# A nanobody at the surface of YedF

The binder covered a patch of helix, strand and loop on the sulfurtransferase-like selenium metabolism protein YedF from the Terrabacteria group, a surface where acidic side chains lay among nonpolar ones and exposed backbone. All structures and outcomes described here were predicted by models, and none was checked by experiment.

Target sequence: MKHTQGERNLKMSGKVVCIATDKMGHGNDELGSKLMKAFVYALTEAEELPSHVLLYNGGAYLSQEGAETVEDLKKLEEKGVEILTCGTCTEFFNISETVAVGAITNMYEIVEICTEADSVIRP

Starting nanobody (VHH) sequence: QWQLVESGGGLVQAGGSLRLSCTASGFTASRYNVGWYRQTAGNEREWVAFIKGGGSTGYADSVKGRFTISRDNAKNTVYLQMNSLKPEDTAVYYCATVRYNDFGNLEYWGQGTPVTVSS

A model of the two together, with the target as the first chain:
């Protein structure tokens, strides 16, 4: 068991969060955007934090300058969560130079992280 | 276009120090994983150290405690501080990064900077 008693339980997780879109769920886009913002905020308050947040496809926009989610992603990063945005996606959308939090990753690293994870959460 | 240029190599006596620089252009190096590698004649390149976009670092066992990788984001430059150098550290040193997209076609390498450690 890697978890210890006491104050350090907040970072002991084999969970990975994969965010493929900037709108949580299917249906109404305005609501979906509000839900995704709320999800990232609530994640900062979770007692068990994921080891990684992987952003790809539409999710790549969550780490962009000006996105409402950037400050909460920075809070997660400060707590030791790796925030990684897919480089294929940032190049496709021409947004690589405006990533405001975390690092840009490649598909090799994404696959390695996902295959080593205990579980994957997809909001 | 993405380019990496190494500098700082040279001749140094055993026990001495050198700082290598890897200056990037065409991309923001602090957002990508950047690694240092070295190669001796007749051998394959071996990994030495990396710095991830998030700032975490890793080192090969042969250099742990002697080499430190760091960066200066304002200069778009990654450094390898090499202390307590040994003759077996003699090599051509390269920096490299991986761009997304294709397993074999995503590697970018500098031209290399030679380091010679004399006894």

Residues are numbered sequentially along each chain, not by an antibody scheme. In the starting binder's CDR1, T28 hydrogen-bonded to target E97 and Y32 rested against target I104. Binder R31 hydrogen-bonded to the backbone of target V99 and G102, lay against V99 and I104, and formed a main-chain hydrogen bond with I104. In CDR2, K52 made salt bridges with target E82 and E109. In CDR3, R99 lay along target E91 and paired with its charge, while Y100 covered target G87, T88 and E91. Each round was compared with the working design, the best obtained up to that point.

## The aromatic contacts of CDR3 and CDR1

Round 1 tested Y100→R, which ranked worse. The binder's tyrosine had lain against target G87, T88 and E91, whereas the arginine variant could not be placed reliably on the target. A flexible, charged chain was probably a poor replacement for a broad ring on this helix, even with an acidic residue nearby.

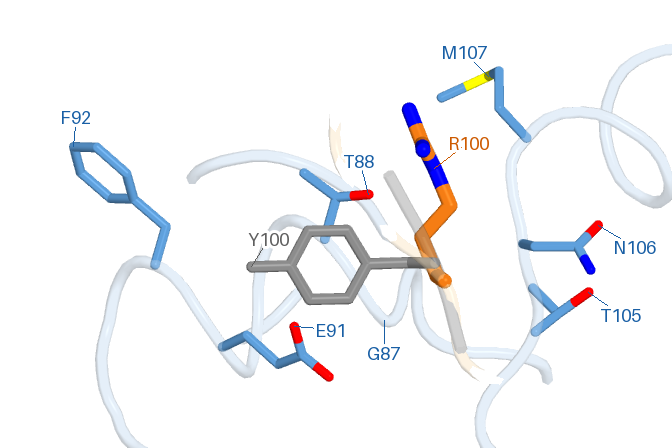
Binder Y100→R near target G87, T88 and E91, with the old side chain in gray, the new one in orange and target residues in blue. Each close-up shows one of several predicted models, with close polar atoms joined by dashes; the text follows the consensus of the predictions, so the two can differ.

Round 2 combined Y32→W with F103→L, a pair expected to reduce affinity. Tryptophan still met target I104, and binder position 103 made no lasting contact in either form. However, the pose shifted: binder N101 came against target E91, while T28 lost its hydrogen bond to target E97 and K52 its salt bridge to target E82. The larger ring may have displaced the binder, although the substitutions were not tested separately. Neither was kept.

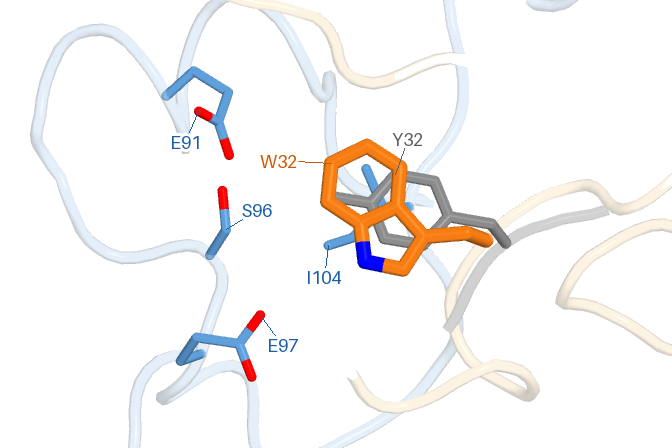
Binder Y32→W with target E91, S96, E97 and I104.

## The margins of the CDR3 and CDR1 contacts

In round 3, N101→G left the ranking essentially unchanged and was not adopted. The asparagine in CDR3 had only grazed target T88, and glycine was similarly peripheral to T88 and E91, so there was apparently little to lose. A new contact between binder framework residue Y37 and target M1 brought no evident benefit.

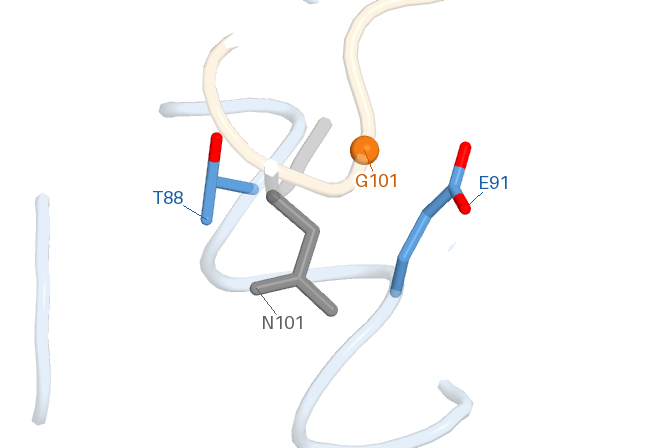
Binder N101→G beside target T88 and E91.

Round 4 introduced V98→E, which also ranked about level and was set aside. The CDR3 valine had scarcely reached target N106. Glutamate lay against target M1 and hydrogen-bonded to its backbone, and binder Y37 again met M1. Chain ends are often mobile, which may explain why these additions counted for little.

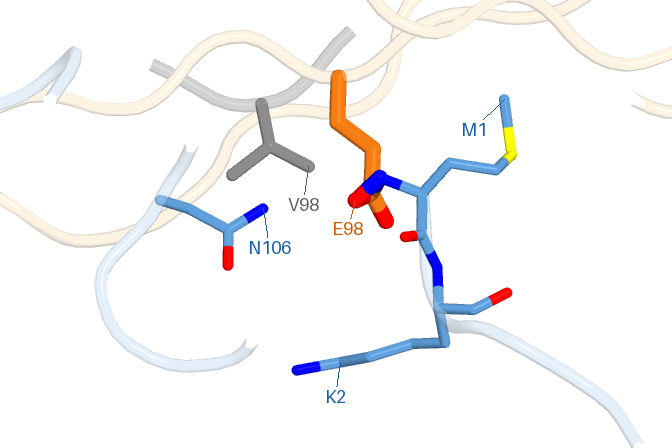
Binder V98→E with target M1, K2 and N106.

F27→L and N33→G, made together in round 5, ranked worse, leaving the starting sequence as the working design. These CDR1 residues had only brushed target E97 and E109, respectively, yet the variant had no dependable binding pose. Such light contacts did not explain the result. Removing a ring and introducing a flexible glycine may have loosened the loop itself.

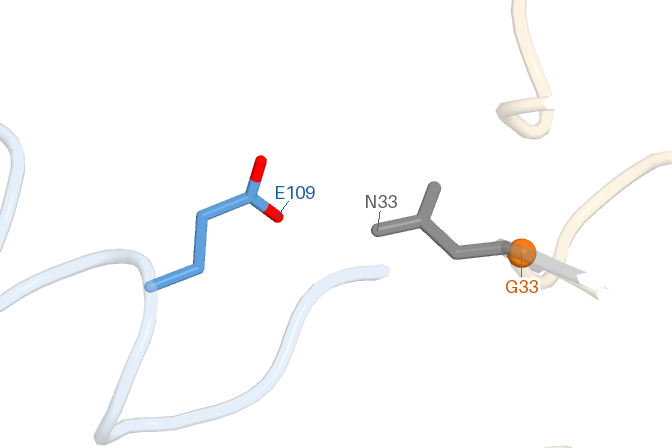
Binder N33→G near target E109.

## The acidic residues E82 and E109

Round 6 tested G54→T, which was expected to enhance affinity and entered the working design. The CDR2 glycine had made only glancing contact with target A103, whereas threonine settled against target E82. The pose also shifted, bringing binder N101 against target E91. A small branched side chain plausibly filled vacant space beside the strand, although the repositioning may have contributed too.

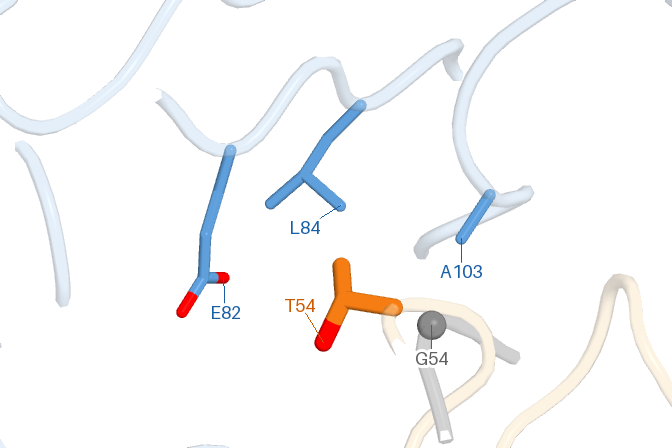
Binder G54→T with target E82, L84 and A103.

In round 7, N33→D and S56→R together ranked better, and both were carried forward. Serine in CDR2 had hardly reached target E82, but the longer, positive arginine formed a salt bridge with it, while binder K52 gave up its own bridge to E82. In CDR1, aspartate replaced a faint contact with a negative charge close to target E109, normally an unfavorable arrangement. The new salt bridge was the more obvious chemical explanation, but the effect of each substitution remained unresolved.

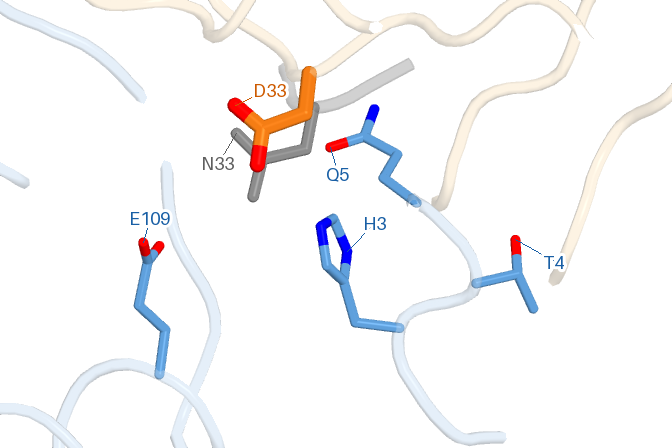
Binder N33→D with target E109, H3, T4 and Q5.

## The T88 helix and the neighboring strands

Round 8 paired Y32→V with Y100→Q and ranked far worse, so the pair was dropped. Binder Y100 by then lay against target N106 and shared a main-chain hydrogen bond with T88. Glutamine preserved these contacts, reached target M107, and added hydrogen bonds to T88 and the M107 backbone; binder F50 also met target H3. Valine, however, largely lost the contact that Y32 had made with target I104. The added interactions apparently could not compensate for removing the rings, though the cost could not be assigned to either position.

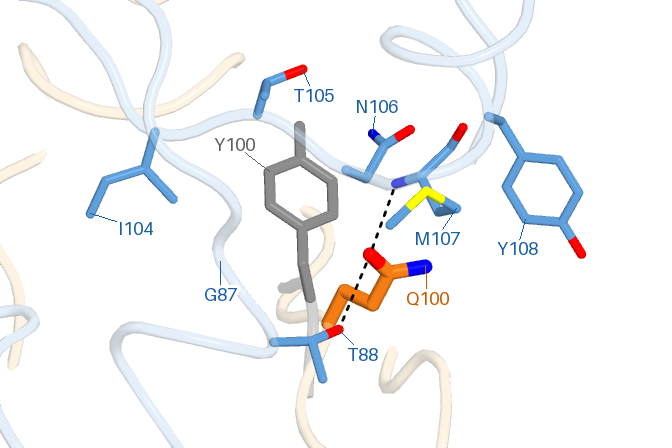
Binder Y100→Q among target residues including T88, N106 and M107.

Round 9 returned to N101→G, which was now expected to reduce affinity and was rejected. Binder N101 had rested on target E91 since round 6. Glycine merely skimmed T88 and E91, and binder Y100 lost its main-chain hydrogen bond to target T88. Extra flexibility may have unsettled CDR3 in its new position. The contrast with round 3 showed that the same substitution could fare differently once the surrounding design had changed.

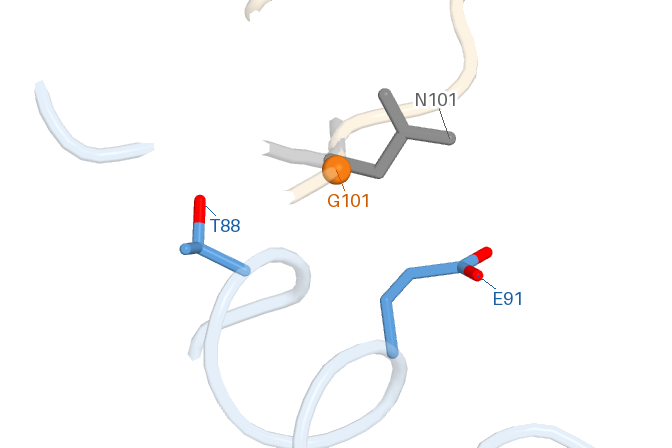
Binder N101→G with target T88 and E91.

With F27→V and T54→Y, round 10 ranked far worse, and neither substitution was retained. Binder F27 had been marginal to target E97 and T54 had sat against target E82, but no trustworthy pose emerged for the variant. Tyrosine may have been too bulky for the space that accepted threonine, or CDR1 may have needed the phenylalanine for support.

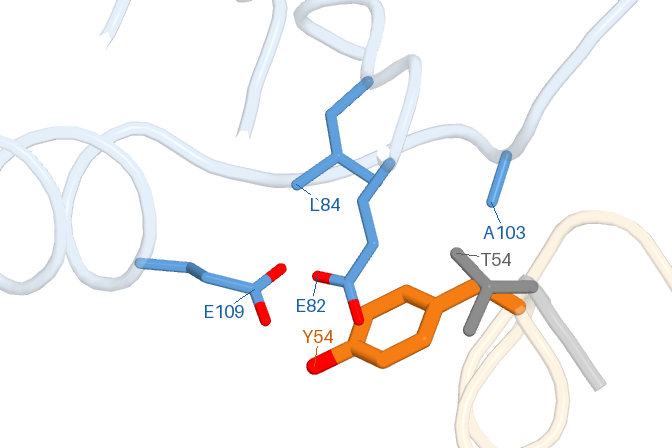
Binder T54→Y with target E82, L84, A103 and E109.

Round 11 made the substitution D102→I, which ranked better and joined the working design. The CDR3 aspartate had only grazed target T88, whereas isoleucine nestled against both T88 and F92. Exchanging a carboxylate for a hydrocarbon probably suited the threonine methyl group and phenylalanine ring of this helix. The gain came despite the loss of the main-chain hydrogen bond between binder Y100 and target T88.

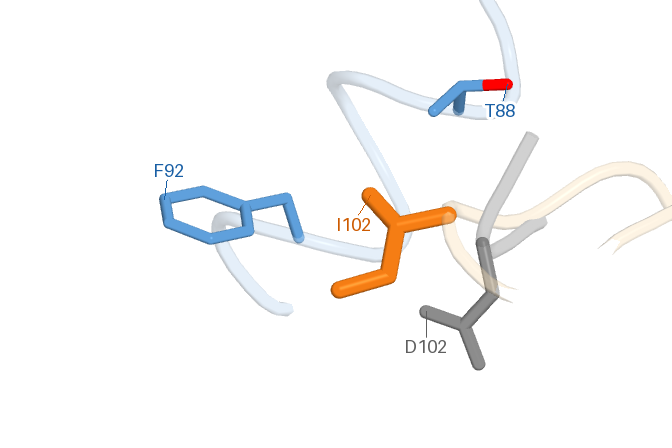
Binder D102→I beside target T88 and F92.

## The S96–G102 loop and the interface rim

In round 12, R31→N was expected to reduce affinity sharply and was discarded. The binder's arginine had stretched across target V99, A100, V101 and I104, hydrogen-bonding to the backbone of V99 and G102. Asparagine kept the packing and main-chain bond at I104 and found the backbone of target S96, but lost the other loop contacts. Arginine's length and hydrogen-bond donors seemed well matched to this exposed backbone.

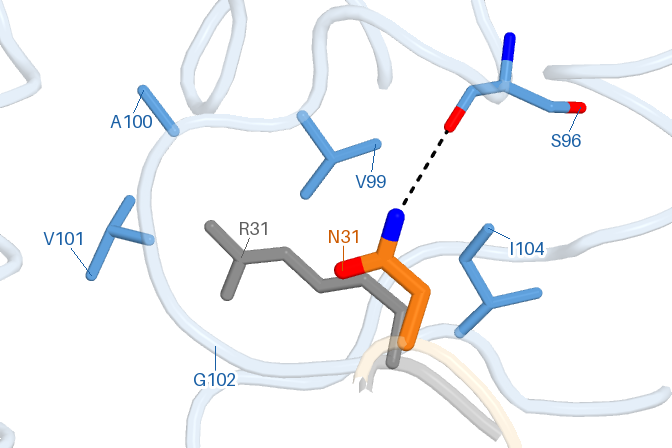
Binder R31→N with target S96, V99, A100, V101, G102 and I104.

Round 13 combined N101→T and N105→D in CDR3; the pair ranked better and was kept. Threonine gave up the asparagine's packing against target E91 and only brushed T88. Binder N105 had lightly touched target Y108, while aspartate had no persistent partner. The contacts therefore did not explain the improvement. An effect on loop conformation was possible, but neither substitution was isolated.

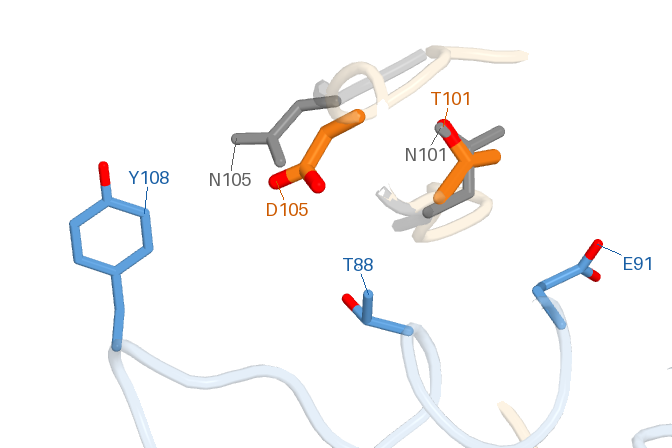
Binder N101→T and N105→D with target T88, E91 and Y108.

T28→I and G53→F, tested in round 14, ranked far worse and were not carried forward. Binder T28 had hydrogen-bonded to target E97, and G53 had just reached target A103. The variant's pose was too uncertain to interpret. Isoleucine lacks the hydroxyl for that hydrogen bond, and phenylalanine may have crowded CDR2 against the strand; either could have contributed.

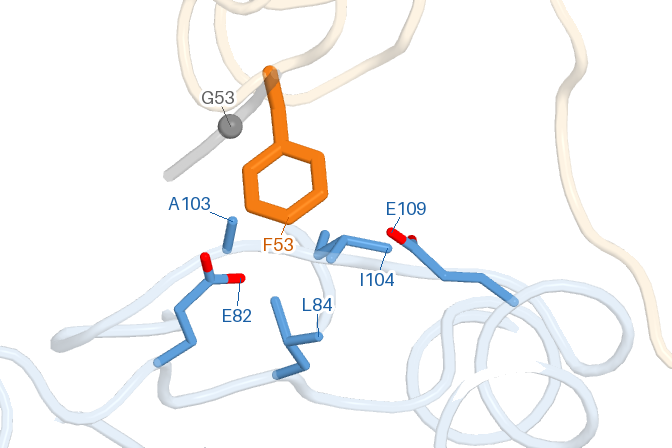
Binder G53→F with target E82, L84, A103, I104 and E109.

Round 15 introduced F27→M and R31→G, which together were expected to reduce affinity, so the working design stood. Methionine, like phenylalanine, remained at the fringe of target E97. Glycine retained the main-chain bond with target I104 but none of the arginine's side-chain contacts, a plausible cost given round 12. Elsewhere, binder R56 pressed against the like-charged target R8, binder Y100 lost contact with target T105, and binder D33 was no longer close to target E109.

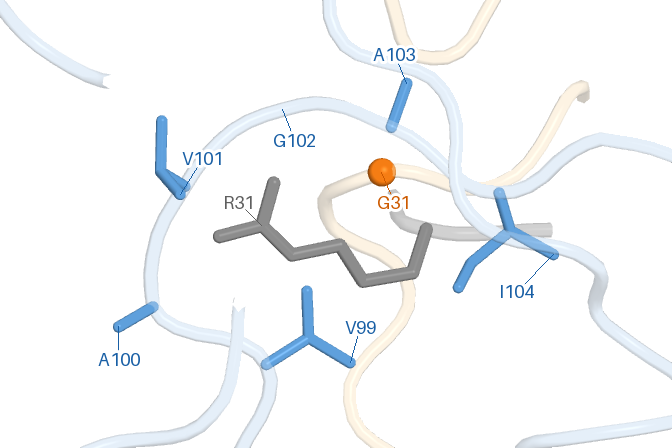
Binder R31→G alongside target residues V99 through I104.

## The interface as a whole

The best design was the one reached in round 13. It carried N33→D, G54→T, S56→R, N101→T, D102→I and N105→D, ranked far better than the start, and had a confidently predicted interface.

Final sequence: QWQLVESGGGLVQAGGSLRLSCTASGFTASRYDVGWYRQTAGNEREWVAFIKGTGRTGYADSVKGRFTISRDNAKNTVYLQMNSLKPEDTAVYYCATVRYTIFGDLEYWGQGTPVTVSS

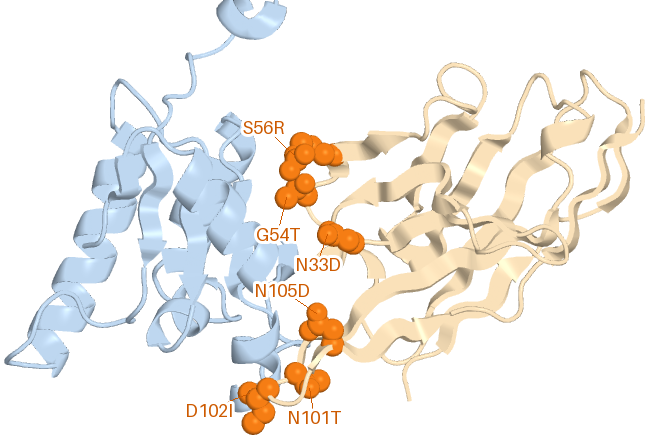
The final complex, with the target in pale blue, the binder in pale orange and side chains that differ from the start as orange spheres.

In CDR1, the predictions favored a long, hydrogen-bonding arginine at binder position 31 for the target's V99–G102 loop. The best design also kept a hydroxyl at 28 for target E97 and tyrosine at 32 against target I104, though these were altered only in paired substitutions. In CDR2, the favored arrangement set a compact threonine at 54 against target E82, with positive side chains at 52 and 56 pairing with target E109 and E82, respectively. In CDR3, it placed an aromatic ring at 100 over target G87 and I104–N106, and a hydrophobic side chain at 102 against target T88 and F92. Binder R99, which was never varied, supplied a salt bridge to target E91.

The predictions argued against shortening binder R31, exchanging Y100 for arginine, or placing glycine at 101. They also disfavored combinations that replaced binder F27 or Y32, or that put bulky aromatics at 53 or 54. Extra hydrogen bonds alone did not ensure better predicted affinity.